# Editing a nanobody against a DUF3387 domain-containing protein

We start with a nanobody of 119 residues: QVQLQESGGGLVQAGGSLRLSCAASGFRGRVFGSGWYRQAPGKEREFVAWIYTVGYINYADSVKGRFTISRDNAKNTVYLQMNSLKPEDTAVYYCARFSFSSGLLGQYWGQGTQVTVSS

It sits against a largely helical face of our target, a DUF3387 domain-containing protein: MLNDLLLPMFDDEYYPDVLVAEVRESIKKFAKKVAKSNLSENDIYHFAQETITEINKMKPQFEDLDSSLDDTAADYIAEAMMMVVQDQGYMDIEMEELVATREW

Folding the sequences together gives this model.
């Protein structure tokens, strides 16, 4: 399951596979934190902020390879993160808040 | 112009079945996650089911085992098969699709289709 994260982004030739793999690893770390019991919504959003901060640092690397973290990337990443939280039973999480600290 | 069109609602007796459809148009031809919410009179809109781009599916606890979401990517259409219907399933059912545009999350909703379950 975690190795299926971001498959549509990997299939999109616009995004370099090596960088998409790094984004997937950041989301896998988020998934492990979310799998812990007794989390509040604020805990979830804090973990999401850490994940998005890691991804923000990759923006220049995408641009160096003639790519970008654009609206389409936001769609792929936000969906993956929402899927992670809902798989653990957190059904009241706002998708936009998961990625609110993005700089892309 | 982005549009979502629901169909398949109606009146059905308890224990019966209905199949809802949601056809999408005006999106850039790629498949996005989409799903269903419902709103009963005097209540807040509530989540029913969602199918993600990669095919993962989530259901509200109240409909698990009775409702099935599916999609046909070639027709850009999402379906909700509703079995073993109960009077508490009576609501307006909305299909939804969320996507980012110009850095903001766009939330797209159909106009809704009425489902009425009589005892």
């Amino acid at each position: 399951m975690l190795n299926d994260l971001l498959l549509p982004m990997f299939d999109d030739e616009y995004y370099p596979d090596v960088l998409v793999a790094e984004v997937r690893e950041s989301i896998k770390k988020f998934a492990k934190k979310v799998a812990k019991s007794n989390l509040s919504e604020n805990d979830i959003y804090h973990f999401a902020q850490e994940t998005i901060t890691e991804i923000n640092k990759m923006k220049p690397q995408f641009e160096d390879l003639d790519s970008s973290l654009d609206d389409t990337a936001a769609d792929y990443i936000a969906e993956a993160m929402m899927m992670v939280v809902q798989d653990q039973g957190y059904m009241d999480i706002e998708m936009e808040e998961l990625v609110a600290t993005r700089e892309w | 112009q982005v549009q979502l069109q629901e169909s398949g609602g109606g009146l059905v007796q308890a224990g019966g079945s209905l199949r809802l459809s949601c056809a999408a148009s005006g999106f850039r031809g790629r498949v996005f996650g989409s799903g269903w919410y419902r709103q009963a009179p005097g209540k807040e809109r509530e989540f029913v089911a969602w199918i993600y781009t990669v095919g993962y599916i989530n259901y509200a606890d109240s409909v698990k085992g009775r409702f099935t979401i599916s999609r046909d990517n070639a027709k850009n259409t999402v379906y909700l098969q509703m079995n073993s219907l109960k009077p508490e399933d009576t609501a307006v059912y909305y299909c939804a699709r969320f996507s980012f545009s110009s850095g903001l999350l766009g939330q797209y909703w159909g106009q809704g289709t009425q489902v009425t379950v009589s005892s």

Every structure and binding outcome here is a computational estimate, and none has been measured. Residues are numbered sequentially along each chain, not by an antibody scheme.

The site has an acidic side, where the binder's CDR1 and CDR3 loops meet target D71, D75 and E79, often through backbone hydrogen bonds. It also has a greasier side, where CDR2 rests on target P8, M82 and M83 and reaches out to the polar Q86.

## Y56F and S99D

Let's begin with a pair. Binder Y56, in CDR2, lies against target M1 and M83, while S99, in CDR3, grazes target D75. Making Y56F and S99D yields a binder predicted to grip the target far less firmly than the start.

No reliable pose emerges. An aspartate beside target D75 may be repelled, but we can't separate that from the loss of the tyrosine hydroxyl.

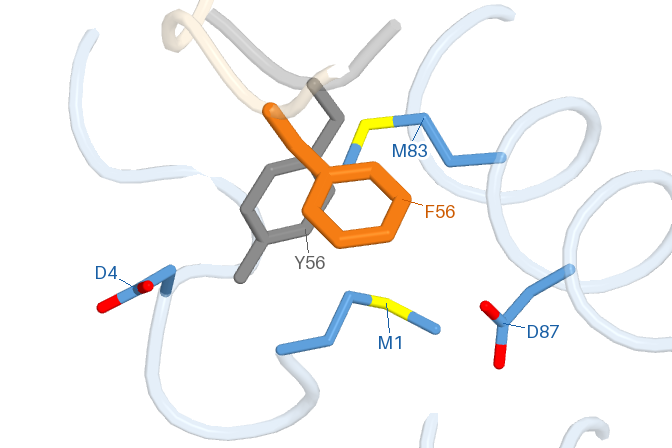
Y56F near target M1, D4, M83 and D87, with the old side chain gray, the new one orange and target residues blue. Only one of the repeated predictions is pictured each time, with dashes for its possible hydrogen bonds; a bond that most other predictions lack is treated as absent in the text.

## Y52K and F100Q

Binder Y52, in CDR2, covers target E79, M82 and M83 and hydrogen-bonds to Q86. Binder F100, in CDR3, nestles among target D71, A74, D75, A78, V99 and R102. After Y52K and F100Q, the modelled binder holds on far more loosely than the start.

Its placement is uncertain. Both edits replace a well-packed ring with a flexible polar chain, so either could be responsible.

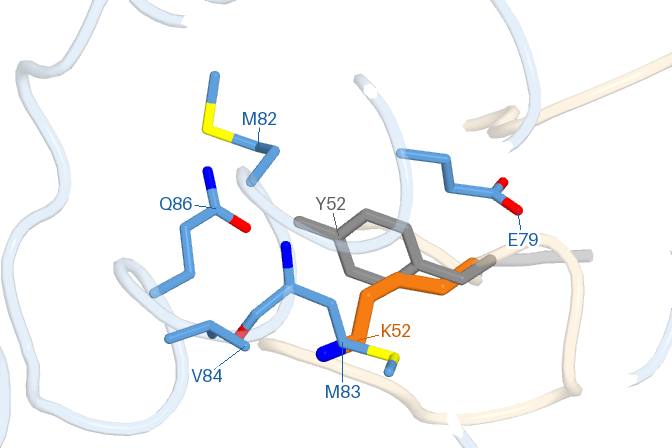
Y52K, laid onto the earlier pose, with target E79, M82, M83, V84 and Q86.

## Y52K

Now take Y52K alone, replacing the ring that lies over target M82 and M83. Here's the takeaway: predicted binding deteriorates sharply from the start.

There is no dependable pose to inspect. Lysine might seem a good partner for target E79, but the methionines probably need a broad, nonpolar face.

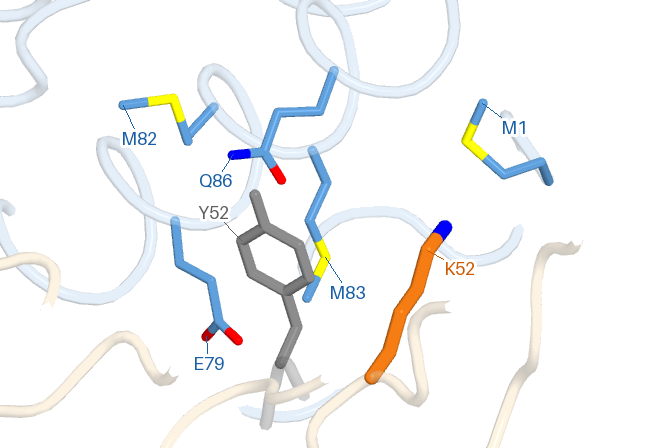
Y52K beside target M1, E79, M82, M83 and Q86.

## N58Q and F100Y

Binder N58, in CDR2, hydrogen-bonds to target Q86, and binder F100 fills the space by target A74 and A78. Given N58Q and F100Y, we would expect greatly diminished binding relative to the start.

The binder finds no convincing position. Each edit adds a little bulk, which a close fit may not accommodate, though this pair can't tell us which matters.

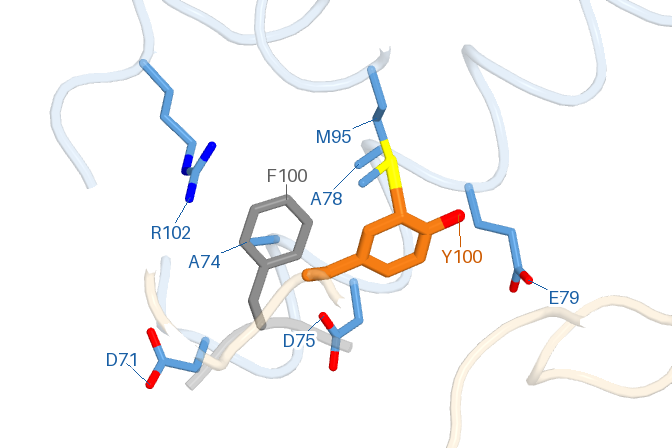
F100Y among target D71, A74, D75, A78, E79, M95 and R102.

## S101K

Binder S101, in CDR3, only brushes target D71. With S101K, the binder appears in the prediction to bind far less tightly than the start.

Without a trustworthy pose, contacts can't explain this. Perhaps the long side chain disturbs a loop whose backbone bonds to the target, outweighing any attraction to nearby acids.

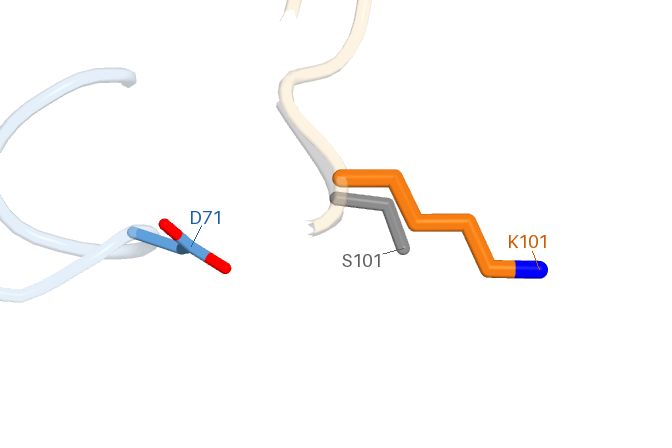
S101K beside target D71.

## R28Q

Over in CDR1, binder R28 makes glancing contact with target T72. R28Q yields a binder predicted to grip about as firmly as the start.

The glutamine has no lasting contact, suggesting a peripheral position. Binder S99 picks up a hydrogen bond to target D75 without evident benefit, and we keep the starting design.

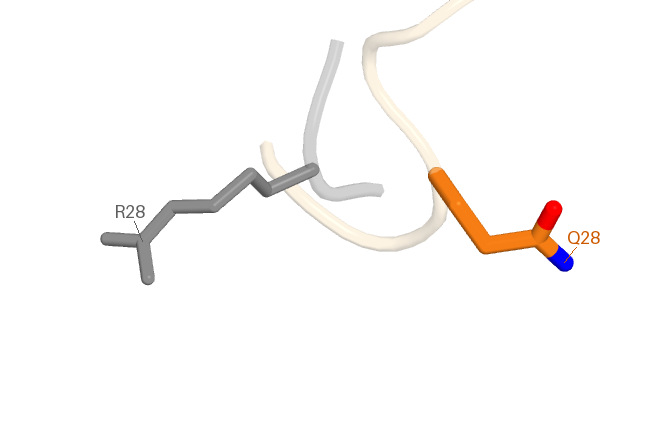
R28Q, with the old binder laid onto the new pose and no target residue close enough to draw.

## N58Q

On its own, N58Q lengthens the side chain that bonds to target Q86 by one carbon. After this edit, the binder is expected to hold on far more loosely than the start.

No clear pose results. The amide is unchanged, so the extra reach is the likely trouble. This edit could also account for the outcome of its pairing with F100Y, leaving that edit's own effect unknown.

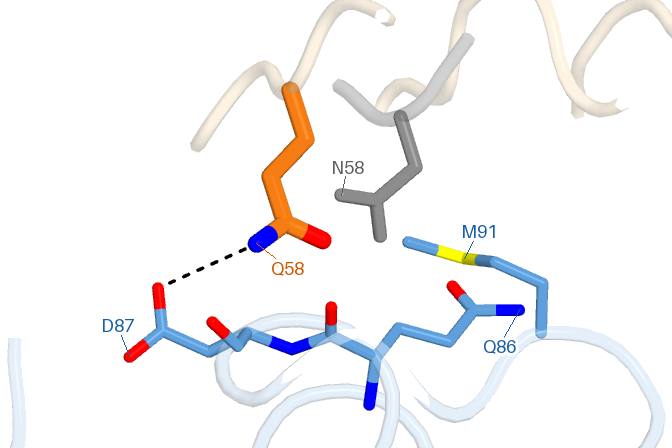
N58Q near target Q86, D87 and M91.

## F32H and Y52R

Binder F32, in CDR1, leans on target D75, and binder Y52 spans target E79, M82 and M83. The takeaway for F32H with Y52R is that computed binding falls far below that of the start.

The pose is unresolved. Arginine may suit the methionines as poorly as lysine seems to, although the histidine could contribute too.

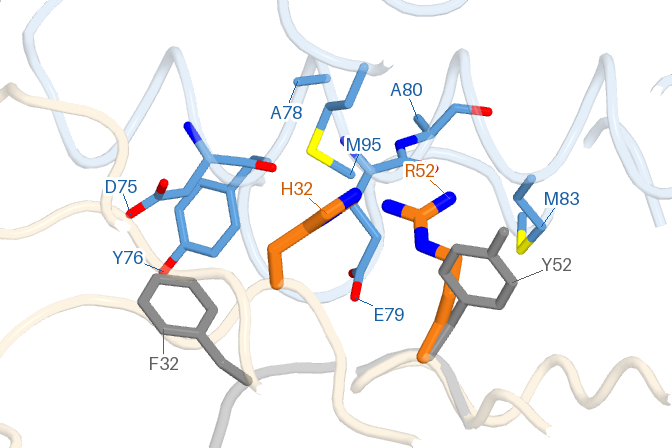
Y52R and F32H, laid onto the earlier pose, with target D75, Y76, A78, E79, A80, M83 and M95.

## Y52N

What about a small, neutral amide in place of the tyrosine that meets the target's methionines and Q86? Given Y52N, we would expect much weaker binding than the start's.

The binder can't be placed reliably. Since asparagine carries no charge, the problem it shares with lysine and arginine is probably the missing ring.

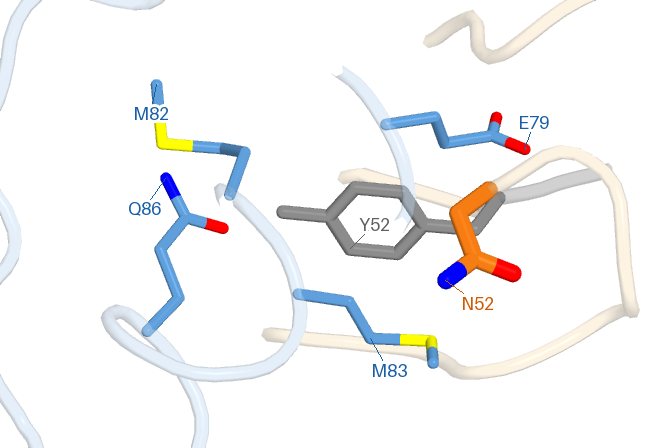
Y52N, laid onto the earlier pose, with target E79, M82, M83 and Q86.

## R30S and V54N

Binder R30, in CDR1, forms a salt bridge with target D75 and a hydrogen bond with T72. Binder V54, in CDR2, touches target P8 and M83. With R30S and V54N, the modelled binder appears to bind less tightly than the start, which remains the best design so far.

The serine makes no stable contact, and the asparagine keeps target P8 but loses M83. CDR3 gives up backbone bonds to target D71 and R102, although binder F47 and F98 gain some packing. Either edit could explain the decline.

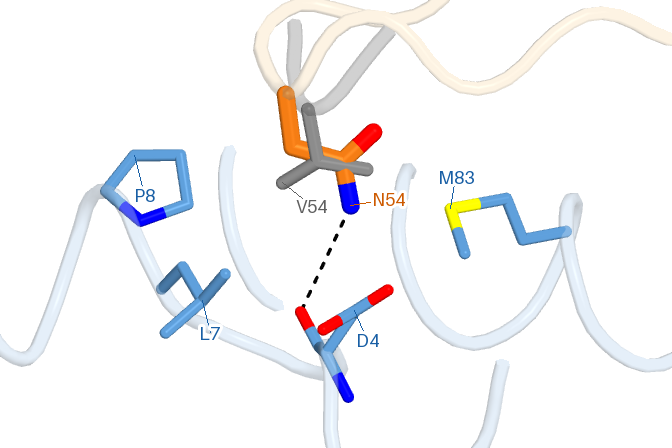
V54N near target D4, L7, P8 and M83.

## V54I

Next we enlarge that same valine, against target P8 and M83, by one carbon. V54I yields a binder predicted to grip more firmly than the start.

Isoleucine keeps both contacts and also reaches target D4, while binder S99 gains a hydrogen bond to target D75. The larger nonpolar group plausibly fills this patch better. We carry V54I forward as the best design so far.

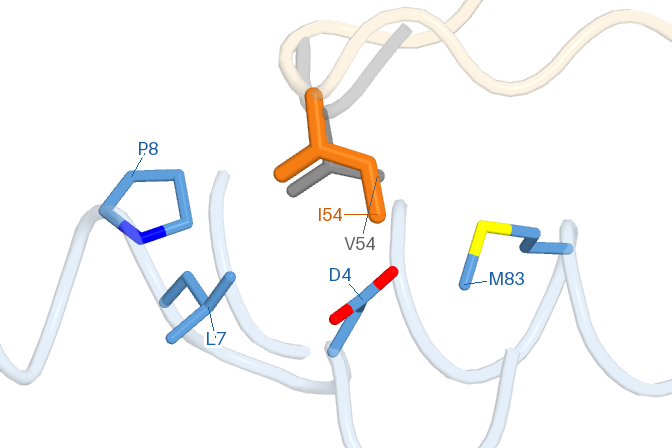
V54I near target D4, L7, P8 and M83.

## Y52F

Y52F removes the hydroxyl that bonds to target Q86 and leaves the ring. After this edit, the binder is predicted to hold on about as tightly as the best design so far.

Phenylalanine still covers target E79, M82 and M83. The hydrogen bond goes, as does a contact between binder Y56 and target D87, so the ring seems to be what counts. We don't carry this design forward.

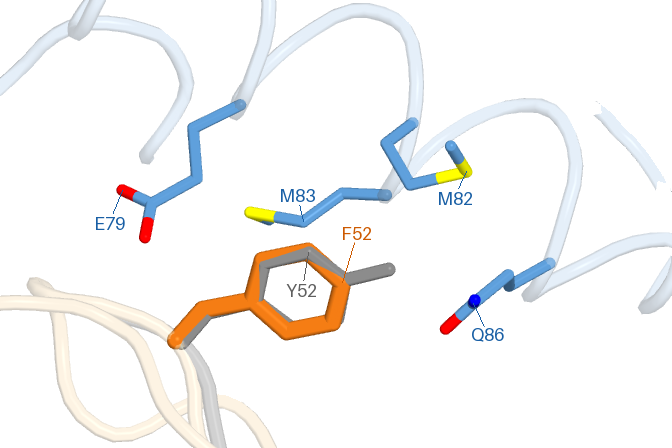
Y52F against target E79, M82, M83 and Q86.

## T53N

Binder T53, in CDR2, hydrogen-bonds to target E79 through both backbone and side chain. Here's the takeaway for T53N: predicted binding deteriorates severely against the best design so far.

No credible pose remains. Asparagine can donate hydrogen bonds too, but probably not with the geometry of threonine's short hydroxyl.

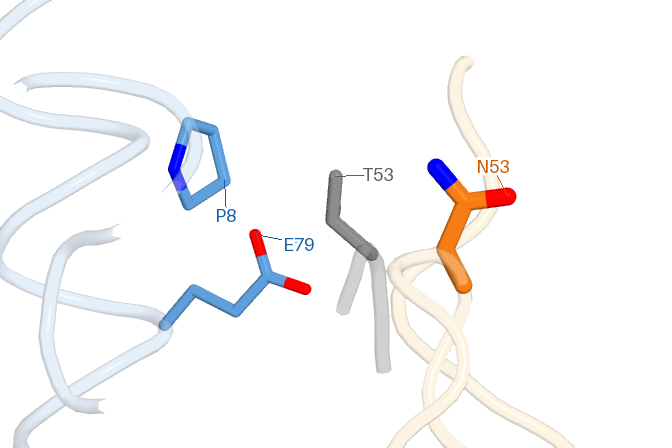
T53N beside target P8 and E79.

## W50K

Binder W50, in CDR2, has no consistent contact with the target. Given W50K, expected binding is greatly diminished compared with the best design so far.

The pose is uncertain, and direct contacts offer no explanation. The tryptophan may brace the binding loops in a way that lysine cannot.

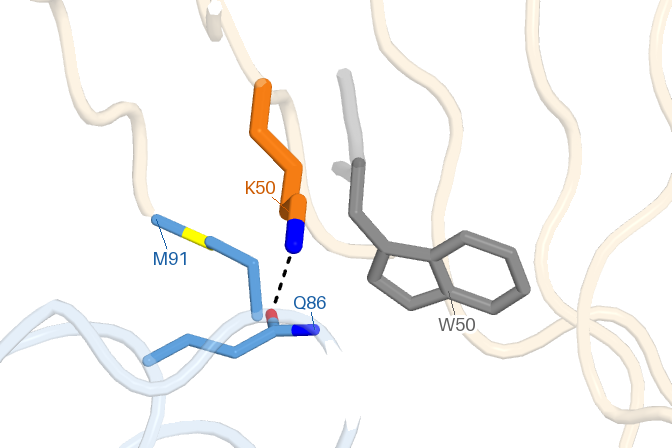
W50K near target Q86 and M91.

## G103S

Binder G103, in CDR3, bonds through its backbone to target D71 and R102. With G103S, the binder appears by computation to bind far less tightly than the best design so far.

We get no settled pose. Glycine allows bends and close approaches that other residues resist, and this loop may need that freedom.

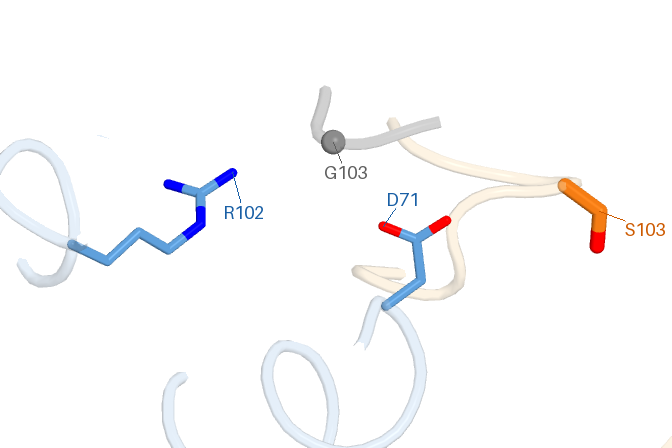
G103S, laid onto the earlier pose, with target D71 and R102.

## N58T

In the best design so far, binder N58 only skims target Q86 and D87. N58T yields a binder predicted to grip more firmly than that design.

Threonine both hydrogen-bonds to target Q86 and presses against it. Binder I54, Y56 and S99 lose contacts with target D4, D87 and D75, respectively. Recalling glutamine here, we can infer that a compact polar side chain fits better. N58T joins V54I in the best design so far.

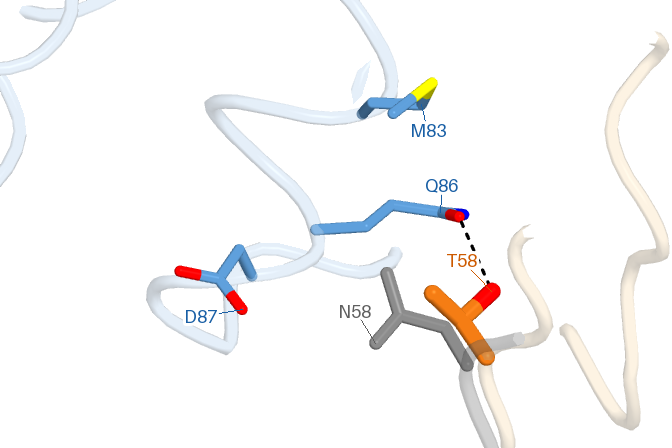
N58T beside target M83, Q86 and D87.

## R30P and Y52F

Binder R30 now rests on target D75 and forms a salt bridge with it, while binder Y52 covers the target's methionines and bonds to Q86. After R30P and Y52F, the binder is predicted to hold on far more tightly than the best design so far.

Proline settles against target T72 and Y76, and neighbouring binder V31 gains contact with target D75, Y76 and E79. Phenylalanine keeps the ring's packing without the hydrogen bond. Since Y52F made little difference earlier, proline may be helping by reshaping CDR1, but no design tests it alone. We keep both edits.

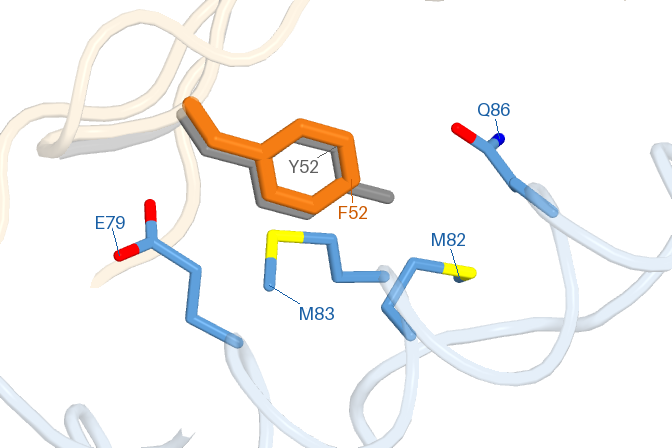
Y52F with target E79, M82, M83 and Q86.

## R30P, Y52F, V54I and N58T together

The best design overall carries these four edits and is predicted to bind far better than the start: QVQLQESGGGLVQAGGSLRLSCAASGFRGPVFGSGWYRQAPGKEREFVAWIFTIGYITYADSVKGRFTISRDNAKNTVYLQMNSLKPEDTAVYYCARFSFSSGLLGQYWGQGTQVTVSS

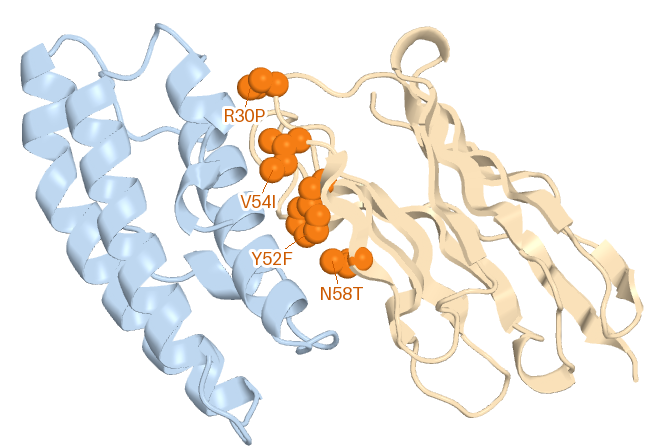
The whole final complex, with the target pale blue, the binder pale orange and side chains that differ from the start as orange spheres.

So what does this target want? On the greasy side, the predictions favor an aromatic ring at binder position 52, over target M82 and M83, and isoleucine at binder 54, against target P8. They favor compact hydroxyls at binder 53 and 58, bonding to target E79 and Q86.

On the acidic side, they favor close packing and backbone hydrogen bonds. Binder P30 and V31 lie against target Y76, binder G33 bonds to target E79, and binder F100 and S101 bond to target D75. The F100 ring also packs widely, though it is never edited alone.

In the binder, the predictions argue against a charged or small polar residue at 52, asparagine at 53, glutamine at 58, lysine at 50 or 101, and serine in place of G103. Acidic as this target is, none of the added positive charges improves predicted binding, and a close fit appears to matter more.